Side-chain swaps in a minibinder against an acyl-CoA thioester hydrolase

The target was an acyl-CoA thioester hydrolase from unclassified Candidatus Kentron.

Target sequence: MRVYREDTDDLGIVYYANYLKFMGRARSEWLRNLGFDQTVSMRERNITFVIRKVAVDFLRPARLEDMLIVGATLQGFGPASLHFEQEVSSMTGALLCRGHVRIACVSVDTLRPRRVPRDLMMRF

Starting binder sequence: MTNKEKAKEIRKKFKKIVDKYGLKEKYKKDVDEVYKLLKEAEDQKDEQMLRILDKITEFISKIQNKAREKGEEKAAKELFKLAKFIFLNSPN

Structure prediction before any mutation:
Amino acid sequence: MRVYREDTDDLGIVYYANYLKFMGRARSEWLRNLGFDQTVSMRERNITFVIRKVAVDFLRPARLEDMLIVGATLQGFGPASLHFEQEVSSMTGALLCRGHVRIACVSVDTLRPRRVPRDLMMRF
Amino acid sequence: MTNKEKAKEIRKKFKKIVDKYGLKEKYKKDVDEVYKLLKEAEDQKDEQMLRILDKITEFISKIQNKAREKGEEKAAKELFKLAKFIFLNSPN
Repeated sequence: MRVYREDTDDLGIVYYANYLKFMGRARSEWLRNLGFDQTVSMRERNITFVIRKVAVDFLRPARLEDMLIVGATLQGFGPASLHFEQEVSSMTGALLCRGHVRIACVSVDTLRPRRVPRDLMMRF
Repeated sequence: MTNKEKAKEIRKKFKKIVDKYGLKEKYKKDVDEVYKLLKEAEDQKDEQMLRILDKITEFISKIQNKAREKGEEKAAKELFKLAKFIFLNSPN
């Protein structure tokens, strides 16, 4: 992905909070590639994933016009949660930040815990 | 199986892995947390059982990842299988 002006401060440096958005998009693509469409699942299954915990190490700044690679690796799972290790790297391979993110499977209407779909778990 | 019986079966499977690979000496804090949570799980109803099994798998994943970093691939593989067993035996 490319860093645009709206991702940066006046010095062209990416705001820390925007790394969370970049990592969120990568998790959404990871789920989509395993057959979990978030809109369909919310409508038809009454489930979604929400963030429960995020820990991020900011190692190097990303700058305006940088090309970024945002990864998502499943590190673990529970009956109602997925645990990711995520990295934001430059196209040259420099590690810019590392995140550990736990997302929980919940009911859309109550936000109470729900079991991760079996069809999704079977693809891990 | 009742939730009590599920917790006891998970504990039996976990103990076999821990004993086989000496994980209690290596990862005492995380192993102790799993046993504590398994004891608490014996008396839980379905929603709380789902929550506590999720916590148990968090600690199992910590042990699994530490073992993998040390090259203990067989222990990590058996812990992964246990996480799947826990998933399949969790409340809906």

All structures and outcomes here were computed predictions, and none was measured at the bench.

The first variant made the swaps Glu47Ser/Phe87Ile in the starting binder. Glu47 had formed a salt bridge with target Arg112, while Phe87 lay among target Phe77, Pro79, Arg115, Val116, Arg118 and Met121. The pair was predicted to bind worse, leaving the start as the running best. No reliable pose emerged, but losing either the charge pair or the broad ring could have been responsible.

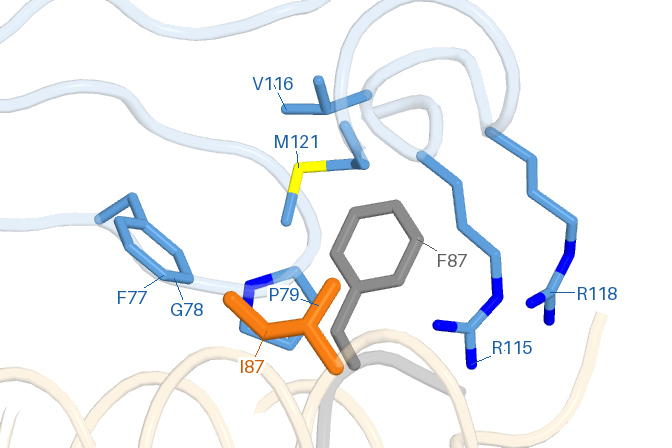
Phe87Ile near target Phe77, Pro79 and Met121, with the old side chain gray, the new one orange and target residues blue. Here and below, any dashes link polar atoms that lie close in one sampled model; the discussion ignores those that don't recur across predictions.

Phe80Leu/Ser90Leu changed binder residues that rested on target Phe77 and Pro79, respectively. It underperformed badly in silico. The binder could not be placed with confidence, so no contacts were available to explain the drop.

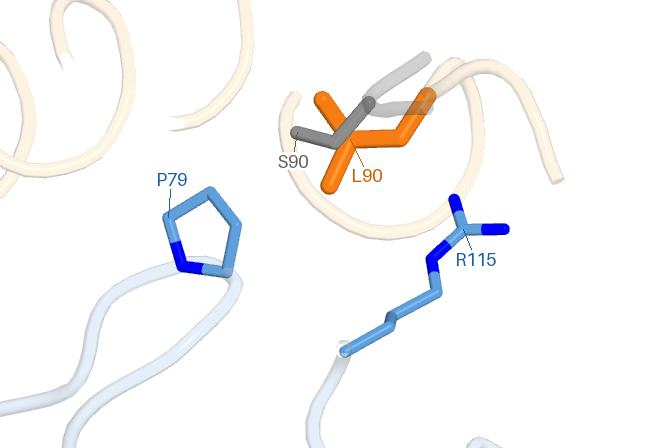
Ser90Leu beside target Pro79 and Arg115.

Leu50Phe/Ser90Asp replaced that serine along with a leucine touching target Pro79, Ala80, Pro113 and Arg114. The calculation disfavored it. Phe50 added contact with target Arg115, and Asp90 left Pro79 for a salt bridge with the same arginine. These gains may have been outweighed as binder Glu47 and Arg51 lost their hold on target Arg112 and Pro113.

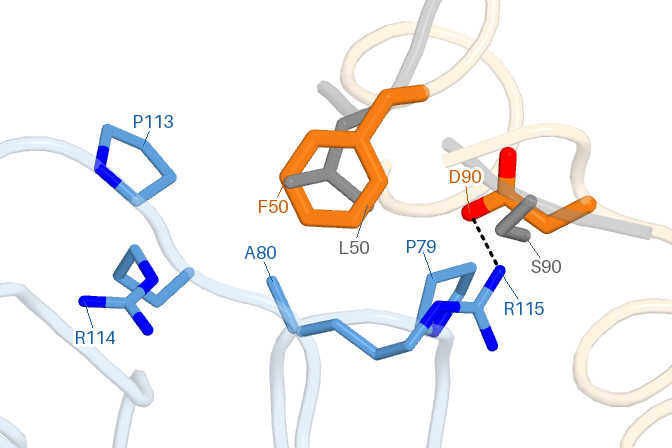
Leu50Phe/Ser90Asp with target Pro79, Ala80, Pro113, Arg114 and Arg115.

Thr57His/Phe87Leu altered the threonine lying against target Gly78 and Pro79, together with the binder's widely engaged phenylalanine. Predicted binding was far worse, and the pose was uncertain. Histidine may have crowded the target backbone, or leucine may have covered too little of the ring's site.

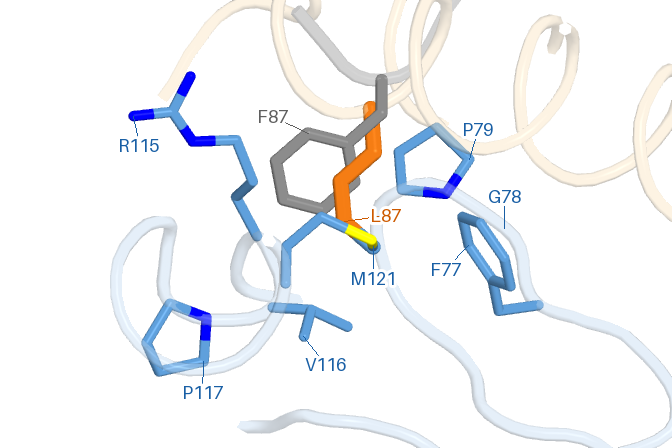
Phe87Leu among target Phe77, Pro79, Arg115 and Met121.

Asp54Ser/Glu58Asp changed two binder acids. Asp54 had hydrogen-bonded to target Ala80 and Ser81 and paired with Arg102, whereas Glu58 only grazed target Lys53, His83 and Arg102. The variant was strongly disfavored by the calculation and gave no dependable pose. Loss of the aspartate's polar network seemed the likelier cause, though the swaps were not separated.

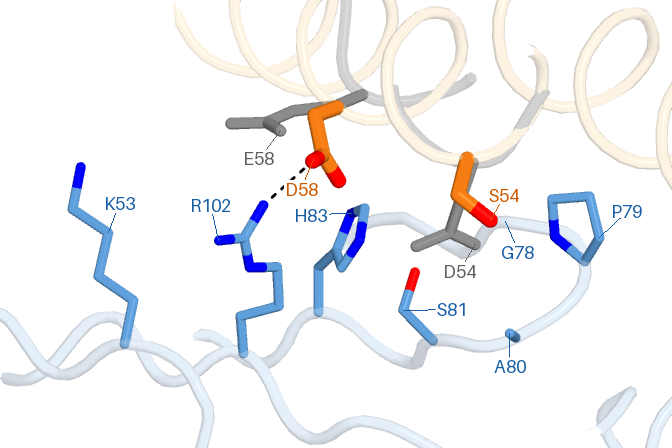
Asp54Ser/Glu58Asp near target Ala80, Ser81, His83 and Arg102.

Ser61Asn/Ala83Met enlarged two binder residues that only brushed target Phe77, with the serine also near Gly76 and His83. It was predicted to bind better and became the running best. Asn61 hydrogen-bonded to the backbone of target Phe77, and Met83 settled against that residue as binder Phe87 lost touch with it. The longer side chains probably spanned gaps that the short ones had left open.

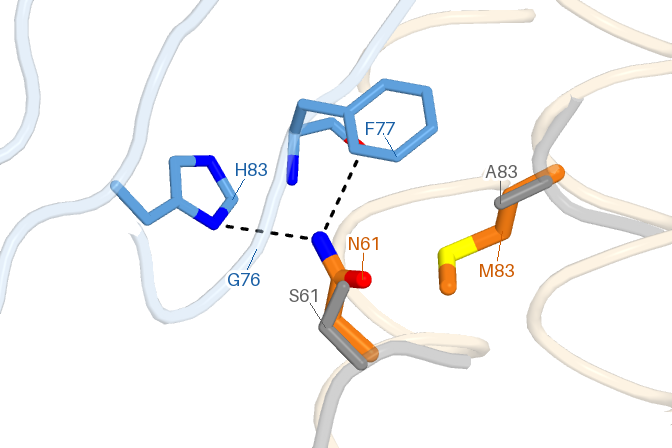
Ser61Asn/Ala83Met beside target Gly76, Phe77 and His83.

On that background, Asp54Pro/Phe87Met replaced the aspartate bonded to target Ala80 and Ser81 and the ring lying between target Pro79 and Met121. It underperformed by a wide margin in silico, with no trustworthy pose. Proline tends to disrupt helices and cannot reproduce the aspartate's hydrogen bonds, although the missing ring may also have mattered.

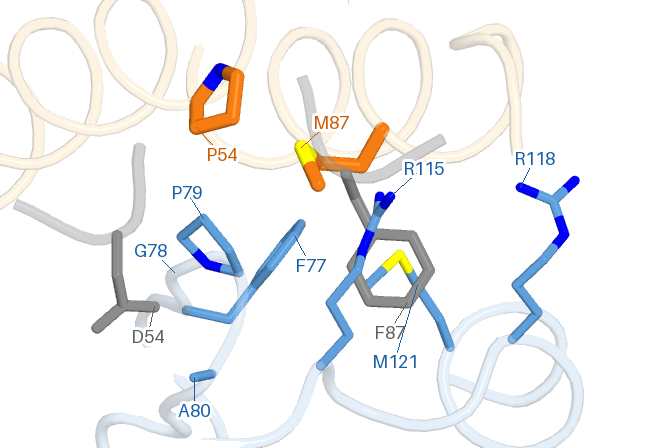
Asp54Pro/Phe87Met with target Pro79, Ala80, Arg118 and Met121.

In Asn61His/Ser90Glu, the outgoing asparagine had bonded to the backbone of target Phe77, and the serine had contacted target Pro79 and Arg115. This variant was predicted to bind much worse. His61 bonded to the backbone of target Gln75 instead, and Glu90 touched only Arg115. Binder Asp54 and Thr57 also lost contact with target Pro79, suggesting that the larger residues disturbed the fit around that loop.

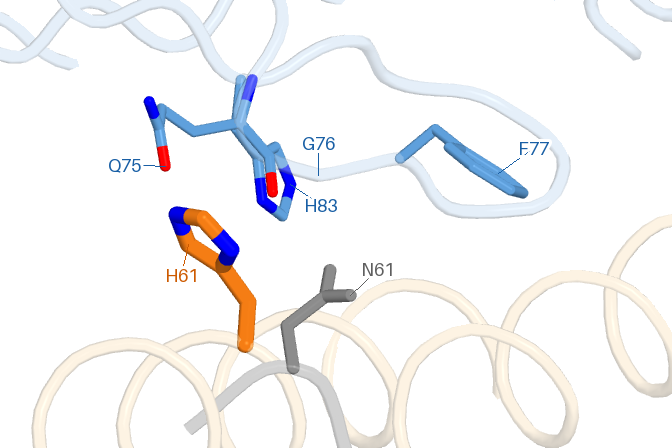
Asn61His near target Gln75, Gly76, Phe77 and His83.

Leu50Glu/Lys84Glu put acids in place of the leucine spanning the target's Pro79 and Pro113 loops and the lysine resting on target Met121. The calculation disfavored the pair. Glu50 kept only target Pro79, Glu84 hardly reached the target, and binder Glu47 lost its salt bridge. Despite the nearby target arginines, negative charge apparently did not make up for lost nonpolar contact.

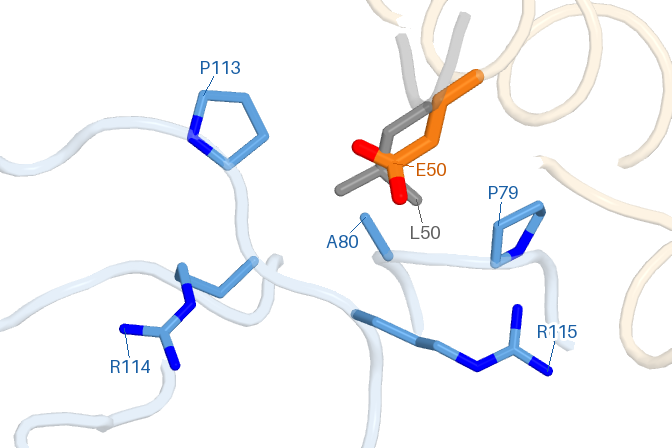
Leu50Glu with target Pro79, Ala80, Pro113, Arg114 and Arg115.

Leu88Ala/Ser90Pro trimmed a leucine touching target Arg118 and Met121 and replaced the serine whose backbone bonded to target Arg115. It underperformed the running best in silico. Ala88 made little contact, and Pro90 leaned on Arg115 without the hydrogen bond. Target Pro79 traded binder residues 54, 57 and 90 for Leu53 and Ile86, perhaps a poorer arrangement.

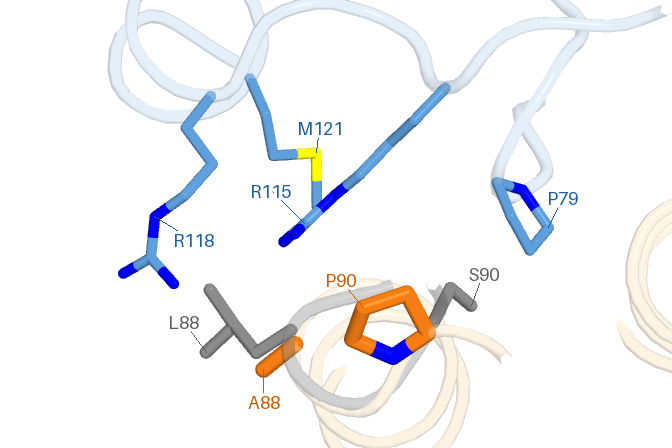
Leu88Ala/Ser90Pro near target Pro79, Arg115, Arg118 and Met121.

Thr57Asn/Asn65Arg changed the threonine on target Gly78 and Pro79 and an asparagine that by then scarcely reached target Gln75. Favored by the calculation, it became the running best. Asn57 hydrogen-bonded to the backbone of target Phe77, Arg65 bonded to Gln75, and binder Asn61 gained a bond to the Gln75 backbone. This row of polar partners along the target strand plausibly outweighed the packing lost by binder Leu50.

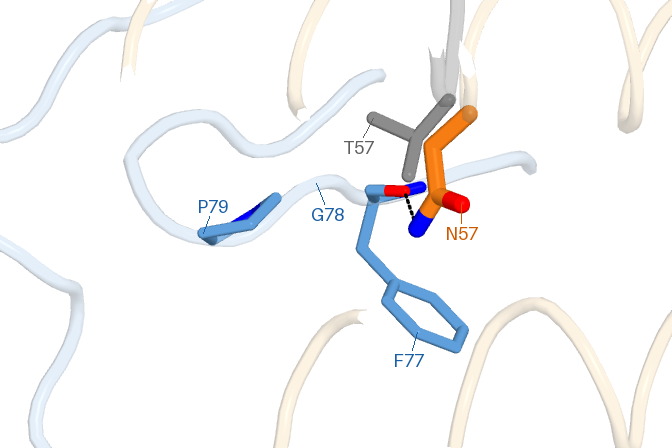
Thr57Asn beside target Phe77, Gly78 and Pro79.

Asn57Phe/Arg65Ser then replaced those new partners of target Phe77 and Gln75. Predicted binding was much worse. Phe57 lay across target Phe77, Gly78 and Pro79, Ser65 made no lasting contact, and binder Asn61 lost its bond to Gln75. Nonpolar bulk seemed a poor substitute for hydrogen bonds along this strand.

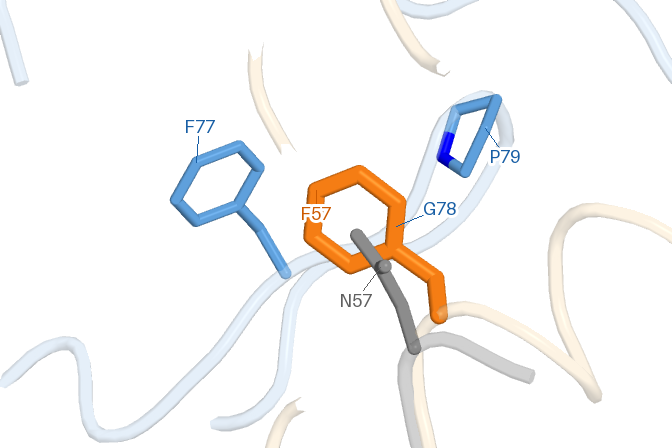
Asn57Phe beside target Phe77, Gly78 and Pro79.

Lys24Tyr/Phe87Tyr changed a binder loop lysine with no stable target contact and added a hydroxyl to the ring among target Pro79, Val116, Arg118 and Met121. It outperformed the running best in silico, and both swaps were carried forward. Tyr87 stayed in that site and hydrogen-bonded to the backbones of target Val116 and Arg118, while binder Leu50 regained its packing. Tyr24 made no steady contact, so Tyr87 was the likelier contributor, although no variant isolated it.

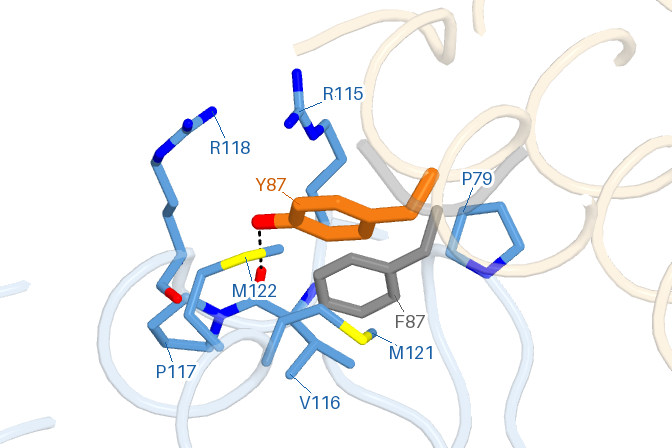
Phe87Tyr among target Pro79, Val116, Arg118, Met121 and Met122.

Glu47Leu/Leu88Met replaced a glutamate now resting on target Pro113 and a leucine skimming target Arg115, Arg118 and Met122. Predicted binding was essentially unchanged, and neither swap was kept. Leu47 still touched target Pro113 and Met88 reached Arg118, suggesting some tolerance at these lightly engaged positions.

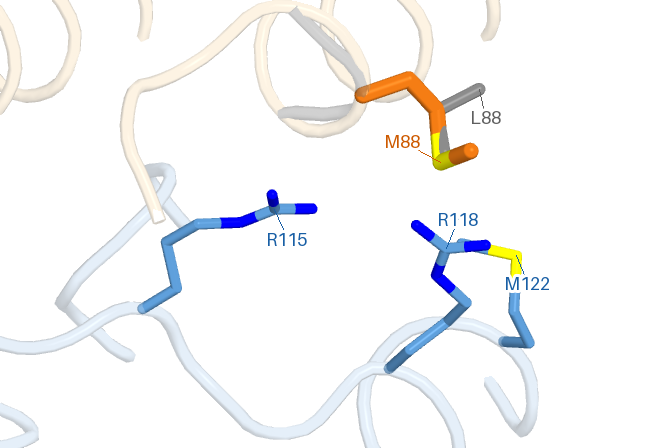
Leu88Met near target Arg115, Arg118 and Met122.

Asp54Glu/Asn57Gln lengthened two binder side chains by one carbon each. The aspartate had bonded to target Ala80 and Ser81, and the asparagine to target Phe77. The calculation strongly disfavored this variant. Glu54 and Gln57 touched target Pro79 and Gly78, respectively, but those hydrogen bonds were gone. Because the functional groups were unchanged, the loss pointed to reach and geometry.

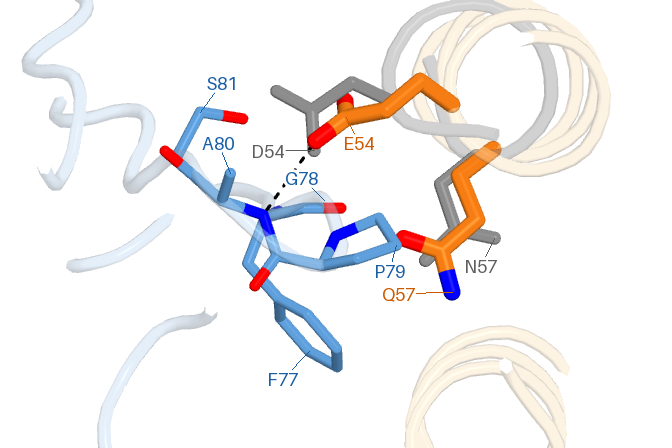
Asp54Glu/Asn57Gln along target Phe77, Gly78, Pro79, Ala80 and Ser81.

Leu50Lys/Leu88Gln made two binder leucines polar, the first seated on target Pro79, Ala80, Pro113 and Arg114 and the second only loosely engaged near target Arg118. It was predicted to bind far worse. The binder shifted, with Gln88 contacting target Arg118 and Met122 and Lys50 lying close to target Arg115. Repulsion between those positive charges and loss of the leucine's packing were both plausible causes.

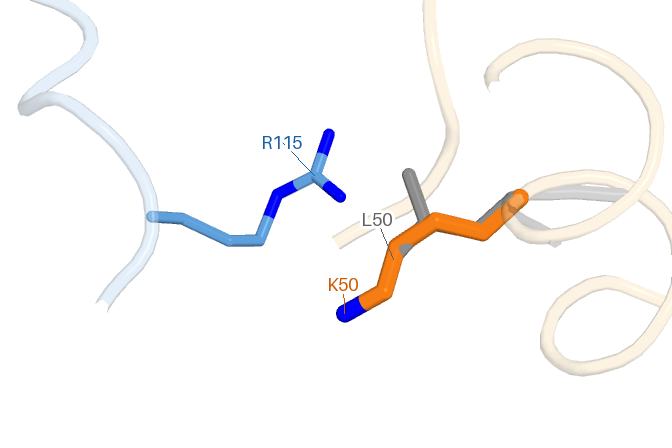
Leu50Lys near target Arg115, with the old binder laid onto the new pose.

The best design overall carried Lys24Tyr/Thr57Asn/Ser61Asn/Asn65Arg/Ala83Met/Phe87Tyr and was predicted to bind far better than the start, with a confidently modelled interface.

Final binder sequence: MTNKEKAKEIRKKFKKIVDKYGLYEKYKKDVDEVYKLLKEAEDQKDEQMLRILDKINEFINKIQRKAREKGEEKAAKELFKLMKFIYLNSPN

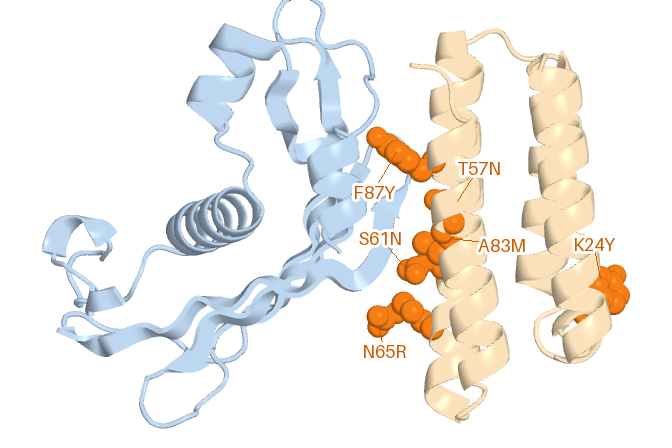
The whole final complex, with the target pale blue, the binder pale orange and side chains that differ from the start as orange spheres.

The predictions favored a binder that met the target's Gln75 to Ser81 stretch with well-fitted polar groups from its third helix: Asp54 for target Ala80 and Ser81, Asn57 and Asn61 for the strand backbone, and Arg65 beside Gln75. Nonpolar Leu50 joined the target's Pro79 and Pro113 loops. On the binder's fourth helix, they favored Phe80 and Met83 against target Phe77, Lys84 against Met121, and an aromatic at 87, preferably a tyrosine able to bond to the target backbone at Val116 and Arg118. Just beyond, a small serine at 90 suited target Pro79 and Arg115.

Since swaps came in pairs, these preferences remained inferences. The calculation disfavored variants with a charge at binder position 50, any tested replacement of Asp54, residues larger than asparagine at 57 or 61, no ring at 87, or an acid, leucine or proline at 90.